Interviewer: The target is the thiol:disulfide interchange protein DsbA from Pseudomonas aeruginosa: DDYTAGKEYVELSSPVPVSQPGKIEVVELFWYGCPHCYAFEPTIVPWSEKLPADVHFVRLPALFGGIWNVHGQMFLTLESMGVEHDVHNAVFEAIHKEHKKLATPEEMADFLAGKGVDKEKFLSTYNSFAIKGQMEKAKKLAMAYQVTGVPTMVVNGKYRFDIGSAGGPEETLKLADYLIEKERAAAKK

The starting minibinder is: QSAVDDFLFQLSLFENAAEARAFVLGGPFVEPRGEAERIYRVAREFVREKEPDDLKEMLERLRKRLQ

In silico complex, binder last:
């Protein structure tokens, strides 16, 4: 467990404030359409479910244009409605196993209605000013994290890494655990 | 074949050939084994050769290479 800044992870020069003061924040930047993100799910989901109460796990859509933004808007809409966790796997599988592009809000709404998400509510939320604001916030966060690919992990707005730099999916989460503990120890000082 | 179809579908989600090539060359991989290992290896060789101009054309040519 000997980690070196600039090797397994990058320390951001300008720390980004976390969303819940008092908790250590772990962000996964992702895209529903990314096969690497989909392949990471069996590893990161169980890990995220076992995190202690002082850690806040957050997903953030990477908004690199085009279909990334369309899918990211779907994610933020589902989060705003409080149902993303219920359909999270179904959306990934629709894309990667069923080959549904989910490229328009109507296509999304039709699919999600089959998973119990109210179609009219989904569409109205998707098109709301609130979601447009969340899209802009997500773009600014990804720029502040200096993210260029997915999946990318950010701990406490300070440390950025990915599966490549960490050496594999399990190694990525071991590194996340190390950085969480580093931040926990620093907070006690 | 089914793995090839999955891979080509995933590339079809990108807006253009340049983004699809960047994904093939630069994205982190989660344990490409068996057929996935062959697919990524062939795809990486393919994108390094000549630059296909159009995403649809790129995918059609890549499919032939993977068959």
């Amino acid at each position: 467990d000997d980690y070196t800044a600039g090797k397994e992870y990058v320390e951001l020069s300008s720390p980004v404030p976390v969303s819940q003061p008092g908790k250590i924040e772990v962000v996964e930047l992702f895209w529903y359409g990314c096969p690497h993100c989909y392949a990471f799910e069996p590893t990161i989901v169980p890990w995220s479910e076992k995190l202690p109460a002082d850690v806040h796990f957050v997903r953030l859509p990477a908004l690199f244009g085009g279909i990334w933004n369309v899918h990211g808007q779907m994610f933020l809409t589902l989060e705003s409605m409080g149902v993303e966790h219920d359909v999270h796997n179904a959306v990934f599988e629709a894309i990667h196993k069923e080959h549904k592009k989910l490229a328009t809000p109507e296509e999304m709404a039709d699919f999600l209605a089959g998973k119990g998400v109210d179609k009219e509510k989904f569409l109205s939320t998707y098109n709301s000013f609130a979601i447009k604001g969340q899209m802009e916030k997500a773009k600014k966060l990804a720029m502040a994290y200096q993210v260029t690919g997915v999946p990318t992990m950010v701990v406490n707005g300070k440390y950025r890494f990915d599966i490549g730099s960490a050496g594999g999916p399990e190694e990525t989460l071991k590194l996340a655990d190390y950085l969480i503990e580093k931040e926990r120890a620093a907070a006690k000082k | 074949q089914s793995a090839v179809d999955d891979f080509l579908f995933q590339l079809s989600l990108f807006e253009n050939a340049a983004e699809a090539r960047a994904f093939v060359l630069g994205g982190p991989f989660v344990e490409p084994r068996g057929e996935a290992e062959r697919i990524y290896r062939v795809a990486r060789e393919f994108v390094r050769e000549k630059e296909p101009d159009d995403l649809k054309e790129m995918l059609e040519r890549l499919r032939k290479r993977l068959q």

All structures and outcomes here are computed predictions, not assay results.

Binder loop residue V30 rests against target P169. True or false: V30F would favor binding.

Designer: False; it is predicted to disfavor binding. The mutant has no reliable placement on the target, so contacts cannot say why.

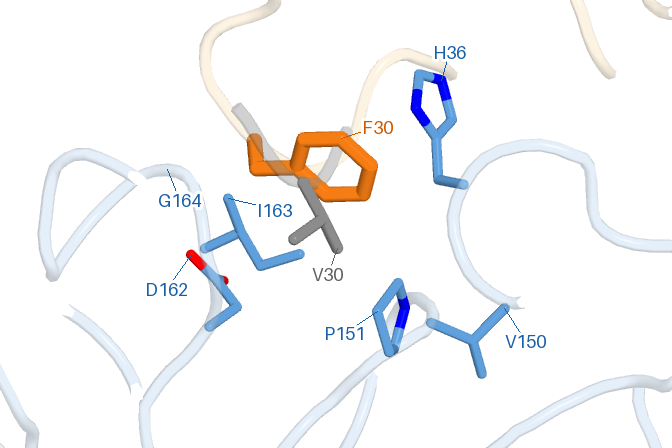
V30F near target H36, V150 and I163, with the old binder overlaid on the new pose (old side chain gray, new orange, target blue). In every panel, a dashed line is a polar contact in that particular model; only those that persist from model to model count as bonds in the text.

Interviewer: Would you expect V30G, which removes that side chain, to help engage the target?

Designer: No, it should hinder engagement, and the pose is again uncertain. Perhaps the starting loop relies on valine's fit against target P169.

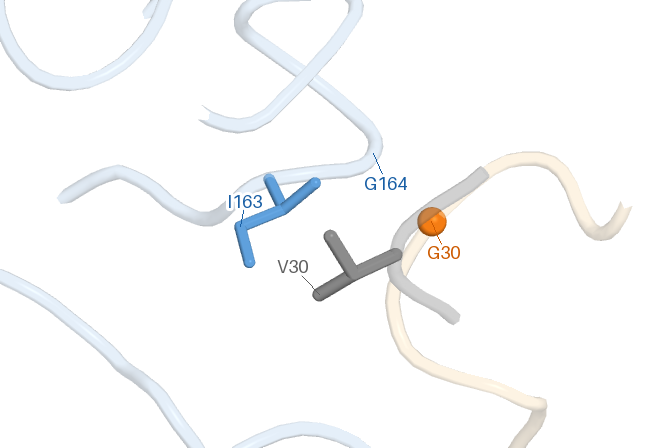
V30G near target I163 and G164, old binder overlaid.

Interviewer: Binder A22, E51 and M58 make no steady target contact. True or false: A22E, E51D and M58F together would boost affinity.

Designer: False; predicted affinity goes down, with no dependable pose. Changes in helices 2 and 4 and a loop might disturb the binder's own fold, but none can be singled out.

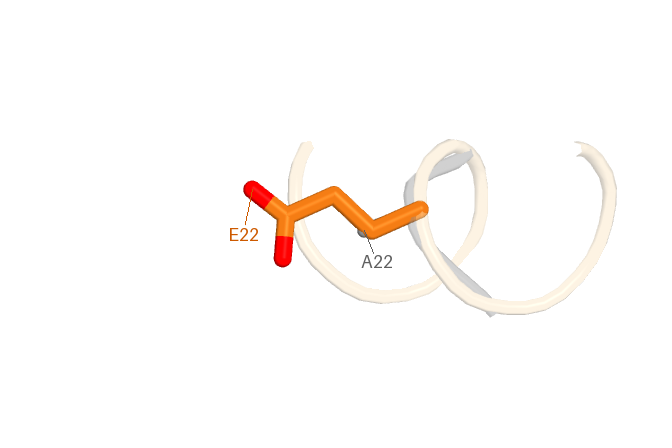
A22E, old binder overlaid, with no target residue nearby.

Interviewer: Binder S12 grazes target K101, and binder P28 grazes target H36. With S12Q, P28S and V30T, would the complex be more or less stable?

Designer: Less stable, by prediction, and its arrangement is unclear. Threonine resembles valine but is more polar, which may suit target P169 poorly, though either other change could be responsible.

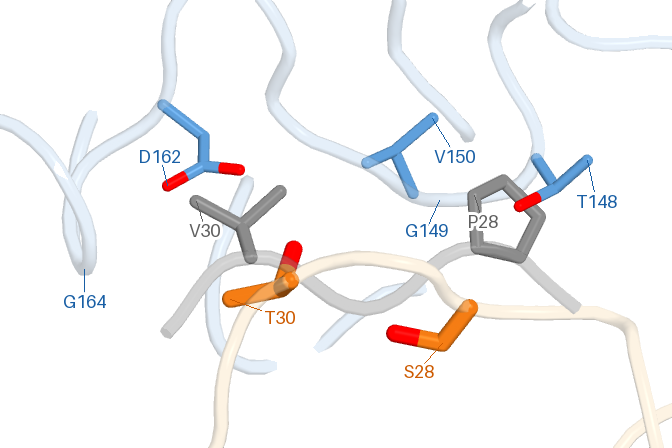
V30T and P28S near target T148, V150 and D162, old binder overlaid.

Interviewer: Binder D6 hydrogen-bonds to target H99, F14 lies against target W31, and E15 brushes target G65 through I67. True or false: D6Q, F14V and E15Y would favor binding.

Designer: False; they are expected to disfavor it. No trustworthy pose emerges, so blaming the lost charge at 6 or the lost ring at 14 is guesswork.

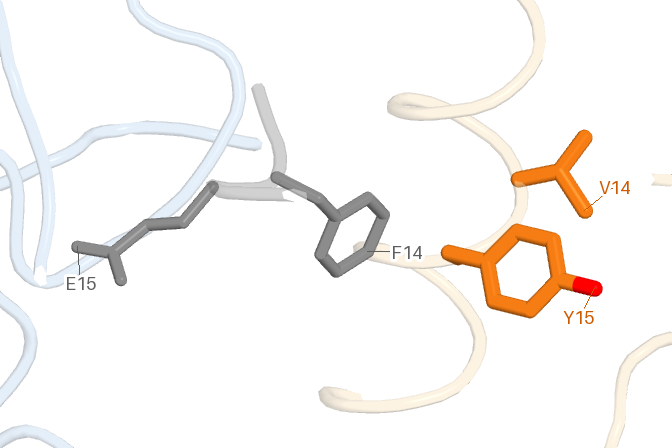
E15Y and F14V, old binder overlaid, with no target residue nearby.

Interviewer: Binder loop residue G27 only skims target H36. Would you expect G27Y to help?

Designer: No, predicted engagement seems unaffected. The tyrosine meets target C34, H36, G149, V150 and P151 and hydrogen-bonds to the V150 backbone. Other contacts form too, while binder L13 leaves target G33. The contacts don't explain why these additions bring no gain.

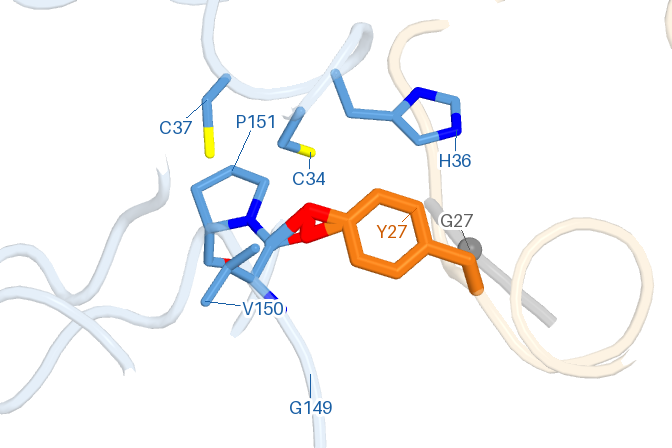
G27Y among target C34, H36, G149, V150 and P151.

Interviewer: True or false: M58F alone, in binder helix 4 and without a steady target partner, would boost affinity.

Designer: False; predicted affinity probably goes down. The placement is unresolved, though a rigid ring might fit the binder's fold less well than flexible methionine.

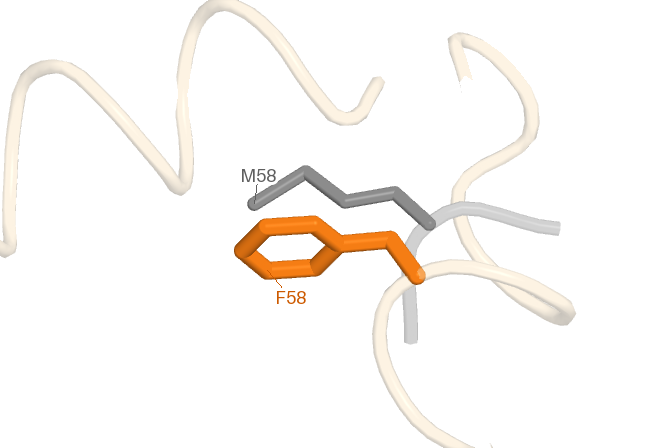
M58F, with no target residue nearby.

Interviewer: Binder Q10, in helix 1, touches target P35 and hydrogen-bonds to target H96, while E19 grazes target W68. With Q10Y, E19M and V30M, would the complex be more or less stable?

Designer: About equally stable, as computed. Without a reliable pose, I can't tell whether the changes are neutral or cancel out. The starting sequence remains the working design.

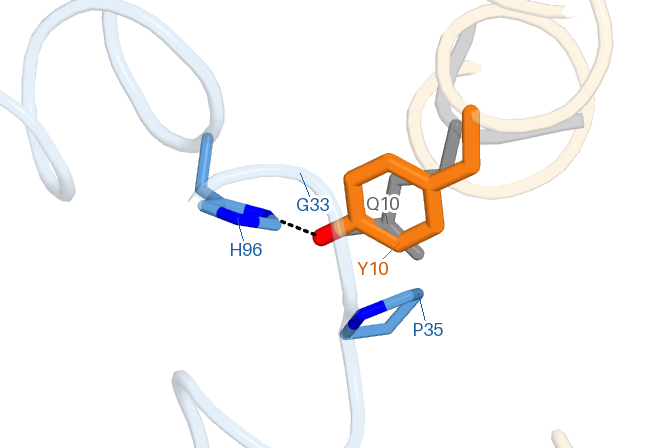
Q10Y near target G33, P35 and H96.

Interviewer: Binder loop residue E31 has no lasting target contact. True or false: E31K would favor binding.

Designer: False; the charge reversal is predicted to disfavor binding. The docking is too uncertain to supply a reason.

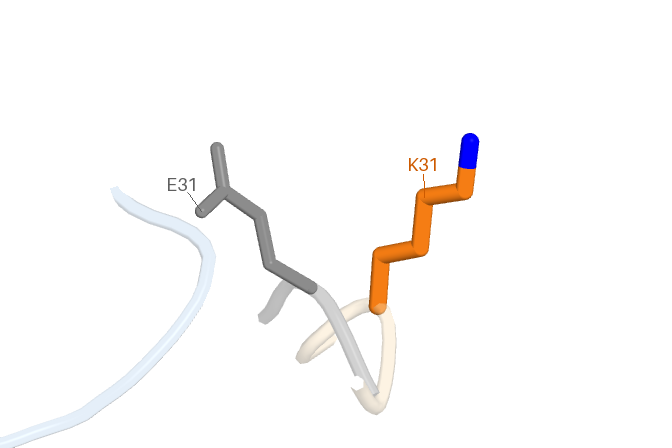
E31K, old binder overlaid, with no target residue nearby.

Interviewer: Binder F29 leans on target H36, Q10 on target P35 and H96, and V30 on target P169. Would you expect Q10L, F29S and V30G to help?

Designer: Yes, the predicted gain is large, and this becomes the working design. The pose shifts. Binder L10 nestles against target W31 and P35, S29 makes a backbone hydrogen bond to target H36, and G30 just brushes that histidine. Along binder helix 1, F9 gains target K100, L13 gains target I67, and the S12 backbone bonds to target K101. Binder F23 leaves target P35 and H36, and L13 leaves target G33.

Leucine plausibly suits the nonpolar rings, while a slimmer loop may let the helix reseat. No single change earns the credit, but V30G was unfavorable alone, so a harmful change can belong to a helpful combination.

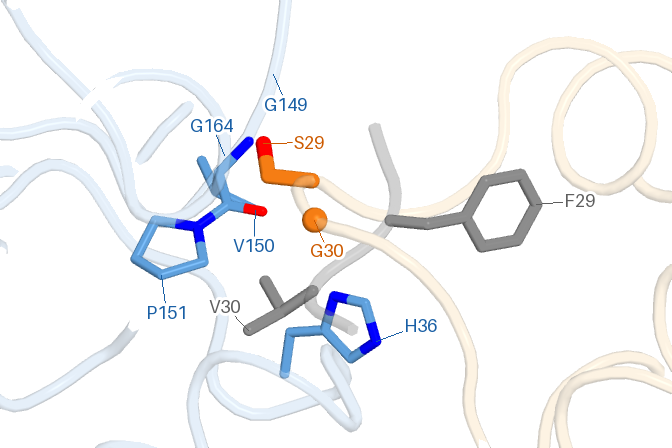
F29S and V30G near target H36, G149, V150 and P151, old binder overlaid.

Interviewer: Binder D6 still bonds to target H99. True or false: D6E would boost affinity.

Designer: False; modelled affinity goes down. E6 scarcely meets that histidine, binder F9 loses target K100, and S12 loses its bond to target K101, although binder F14 and S29 gain contacts. The charge is unchanged, so the extra length may unsettle helix 1.

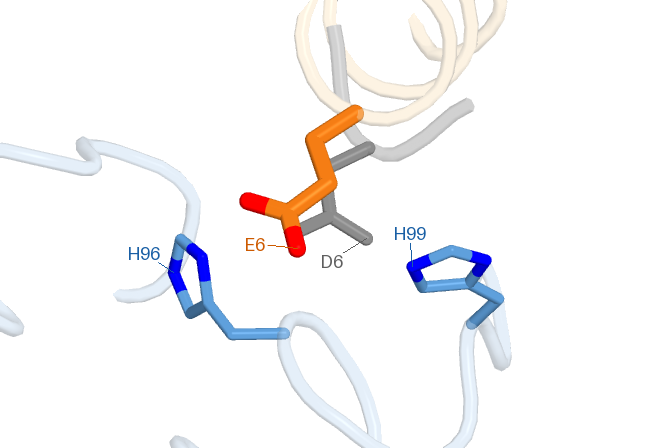
D6E beside target H96 and H99.

Interviewer: Binder G27, A36 and D54 have no steady target contacts in the working design. With G27S, A36E and D54N, would the complex be more or less stable?

Designer: More stable, by prediction, and all three carry forward. Binder E36, in helix 3, hydrogen-bonds to target H36, while S27 and N54 find no steady partner. A carboxylate pairs well with histidine, making A36E the likeliest contributor, though no mutant isolates it.

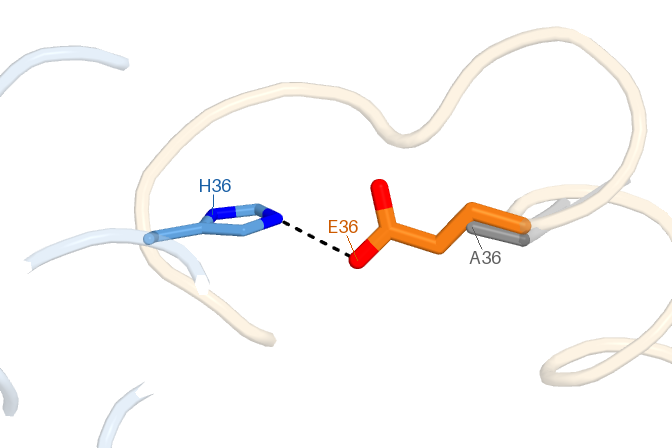
Binder A36E beside target H36.

Interviewer: Binder S29 and E36 both bond to target H36, and D6 to target H99. True or false: D6E, S29F and E36N would favor binding.

Designer: False; they are predicted to disfavor it. In a shifted pose, binder F29 contacts target W31, C34, P35, H36, W68 and V150, and P28 gains target F64, W68 and V150. Binder E6 keeps its bond, but both bonds to target H36 vanish, F9 loses target K100 and K101, and L13 loses target I67. Those losses may outweigh the ring's broad packing.

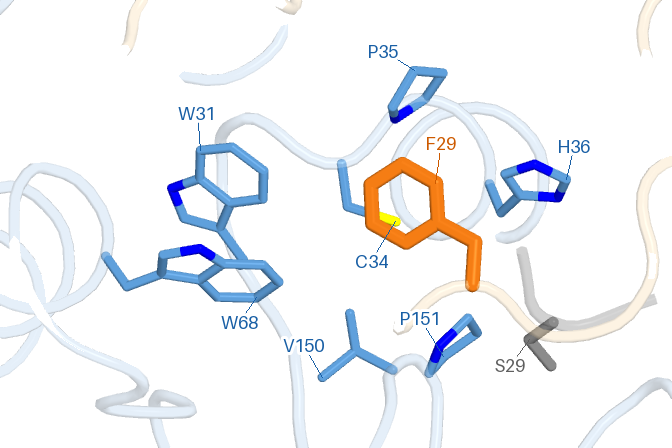
S29F among target W31, P35, H36, W68 and V150.

Interviewer: Binder D5 grazes target H99, F9 sits against target I95, H99, K100 and K101, and P28 against target H36. Would you expect D5Q, F9Y and P28H to help?

Designer: No, they are expected to hinder engagement severely. The binder adopts a different pose, with Y9 touching and hydrogen-bonding to target K137, H28 skimming target K132, and Q5 lacking a steady partner. The phenylalanine's site may not tolerate an added hydroxyl, but the other changes could also matter.

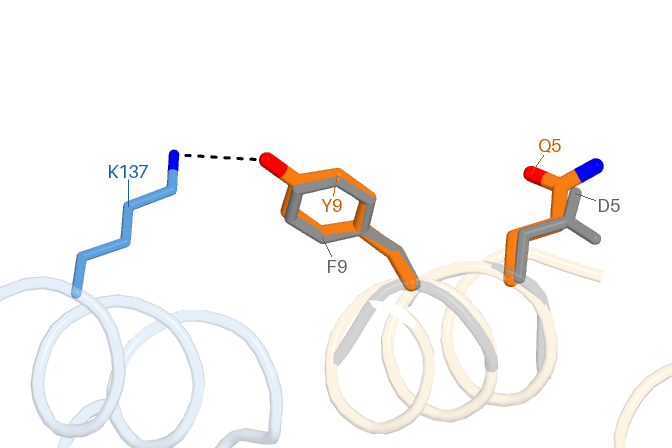
F9Y and D5Q with target K137, old binder overlaid.

Interviewer: In the working design, P28 still rests on target H36. True or false: P28A would boost affinity.

Designer: True, predicted affinity goes up slightly, and the change is kept. Binder A28 tucks against target F64 and W68, and its backbone hydrogen-bonds to that of target V150. Proline made these contacts in the mutant carrying S29F, so alanine may simply reach them more easily, without disturbing helix 1.

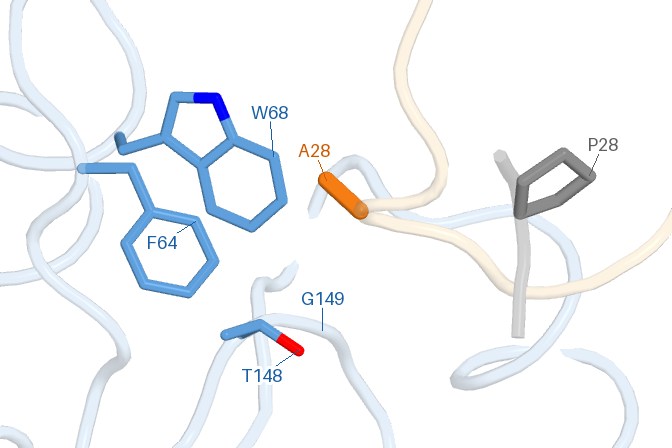
P28A near target F64, W68, T148 and G149, old binder overlaid.

Interviewer: Which design is best overall?

Designer: The one carrying Q10L, G27S, P28A, F29S, V30G, A36E and D54N. It is predicted to bind far better than the start, with moderate confidence in its interface: QSAVDDFLFLLSLFENAAEARAFVLGSASGEPRGEEERIYRVAREFVREKEPDNLKEMLERLRKRLQ

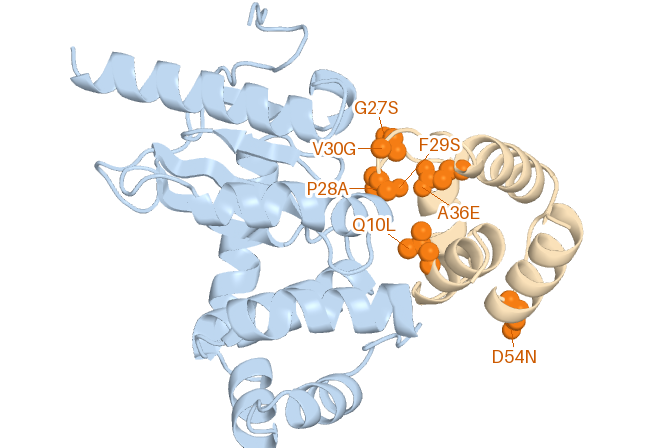
The final complex, target pale blue and binder pale orange, with side chains that differ from the start as orange spheres.

Interviewer: What does this target want from a binder?

Designer: The predictions favor a nonpolar face along and just after helix 1: F9 against target I95 and H99 through K101, L10 against target W31 and P35, and L13 and F14 against target W31 and I67. Hydrogen bonds flank it, from the short acid D6 to target H99 and from the S12 backbone to target K101. Binder F23 adds an aromatic contact with target W68.

They also favor small residues together at binder positions 28 to 30, allowing backbone bonds to target V150 and H36, plus a glutamate at binder position 36 that reaches the same histidine.

They disfavor lengthening binder D6, reversing the charge of E31 and, probably, phenylalanine at 58. Tyrosine at 9, histidine at 28 and a restored ring at 29 are suspect, though seen only in combinations. Added loop contacts from a large aromatic residue do not guarantee better predicted binding, especially when helix 1 loses contacts in exchange.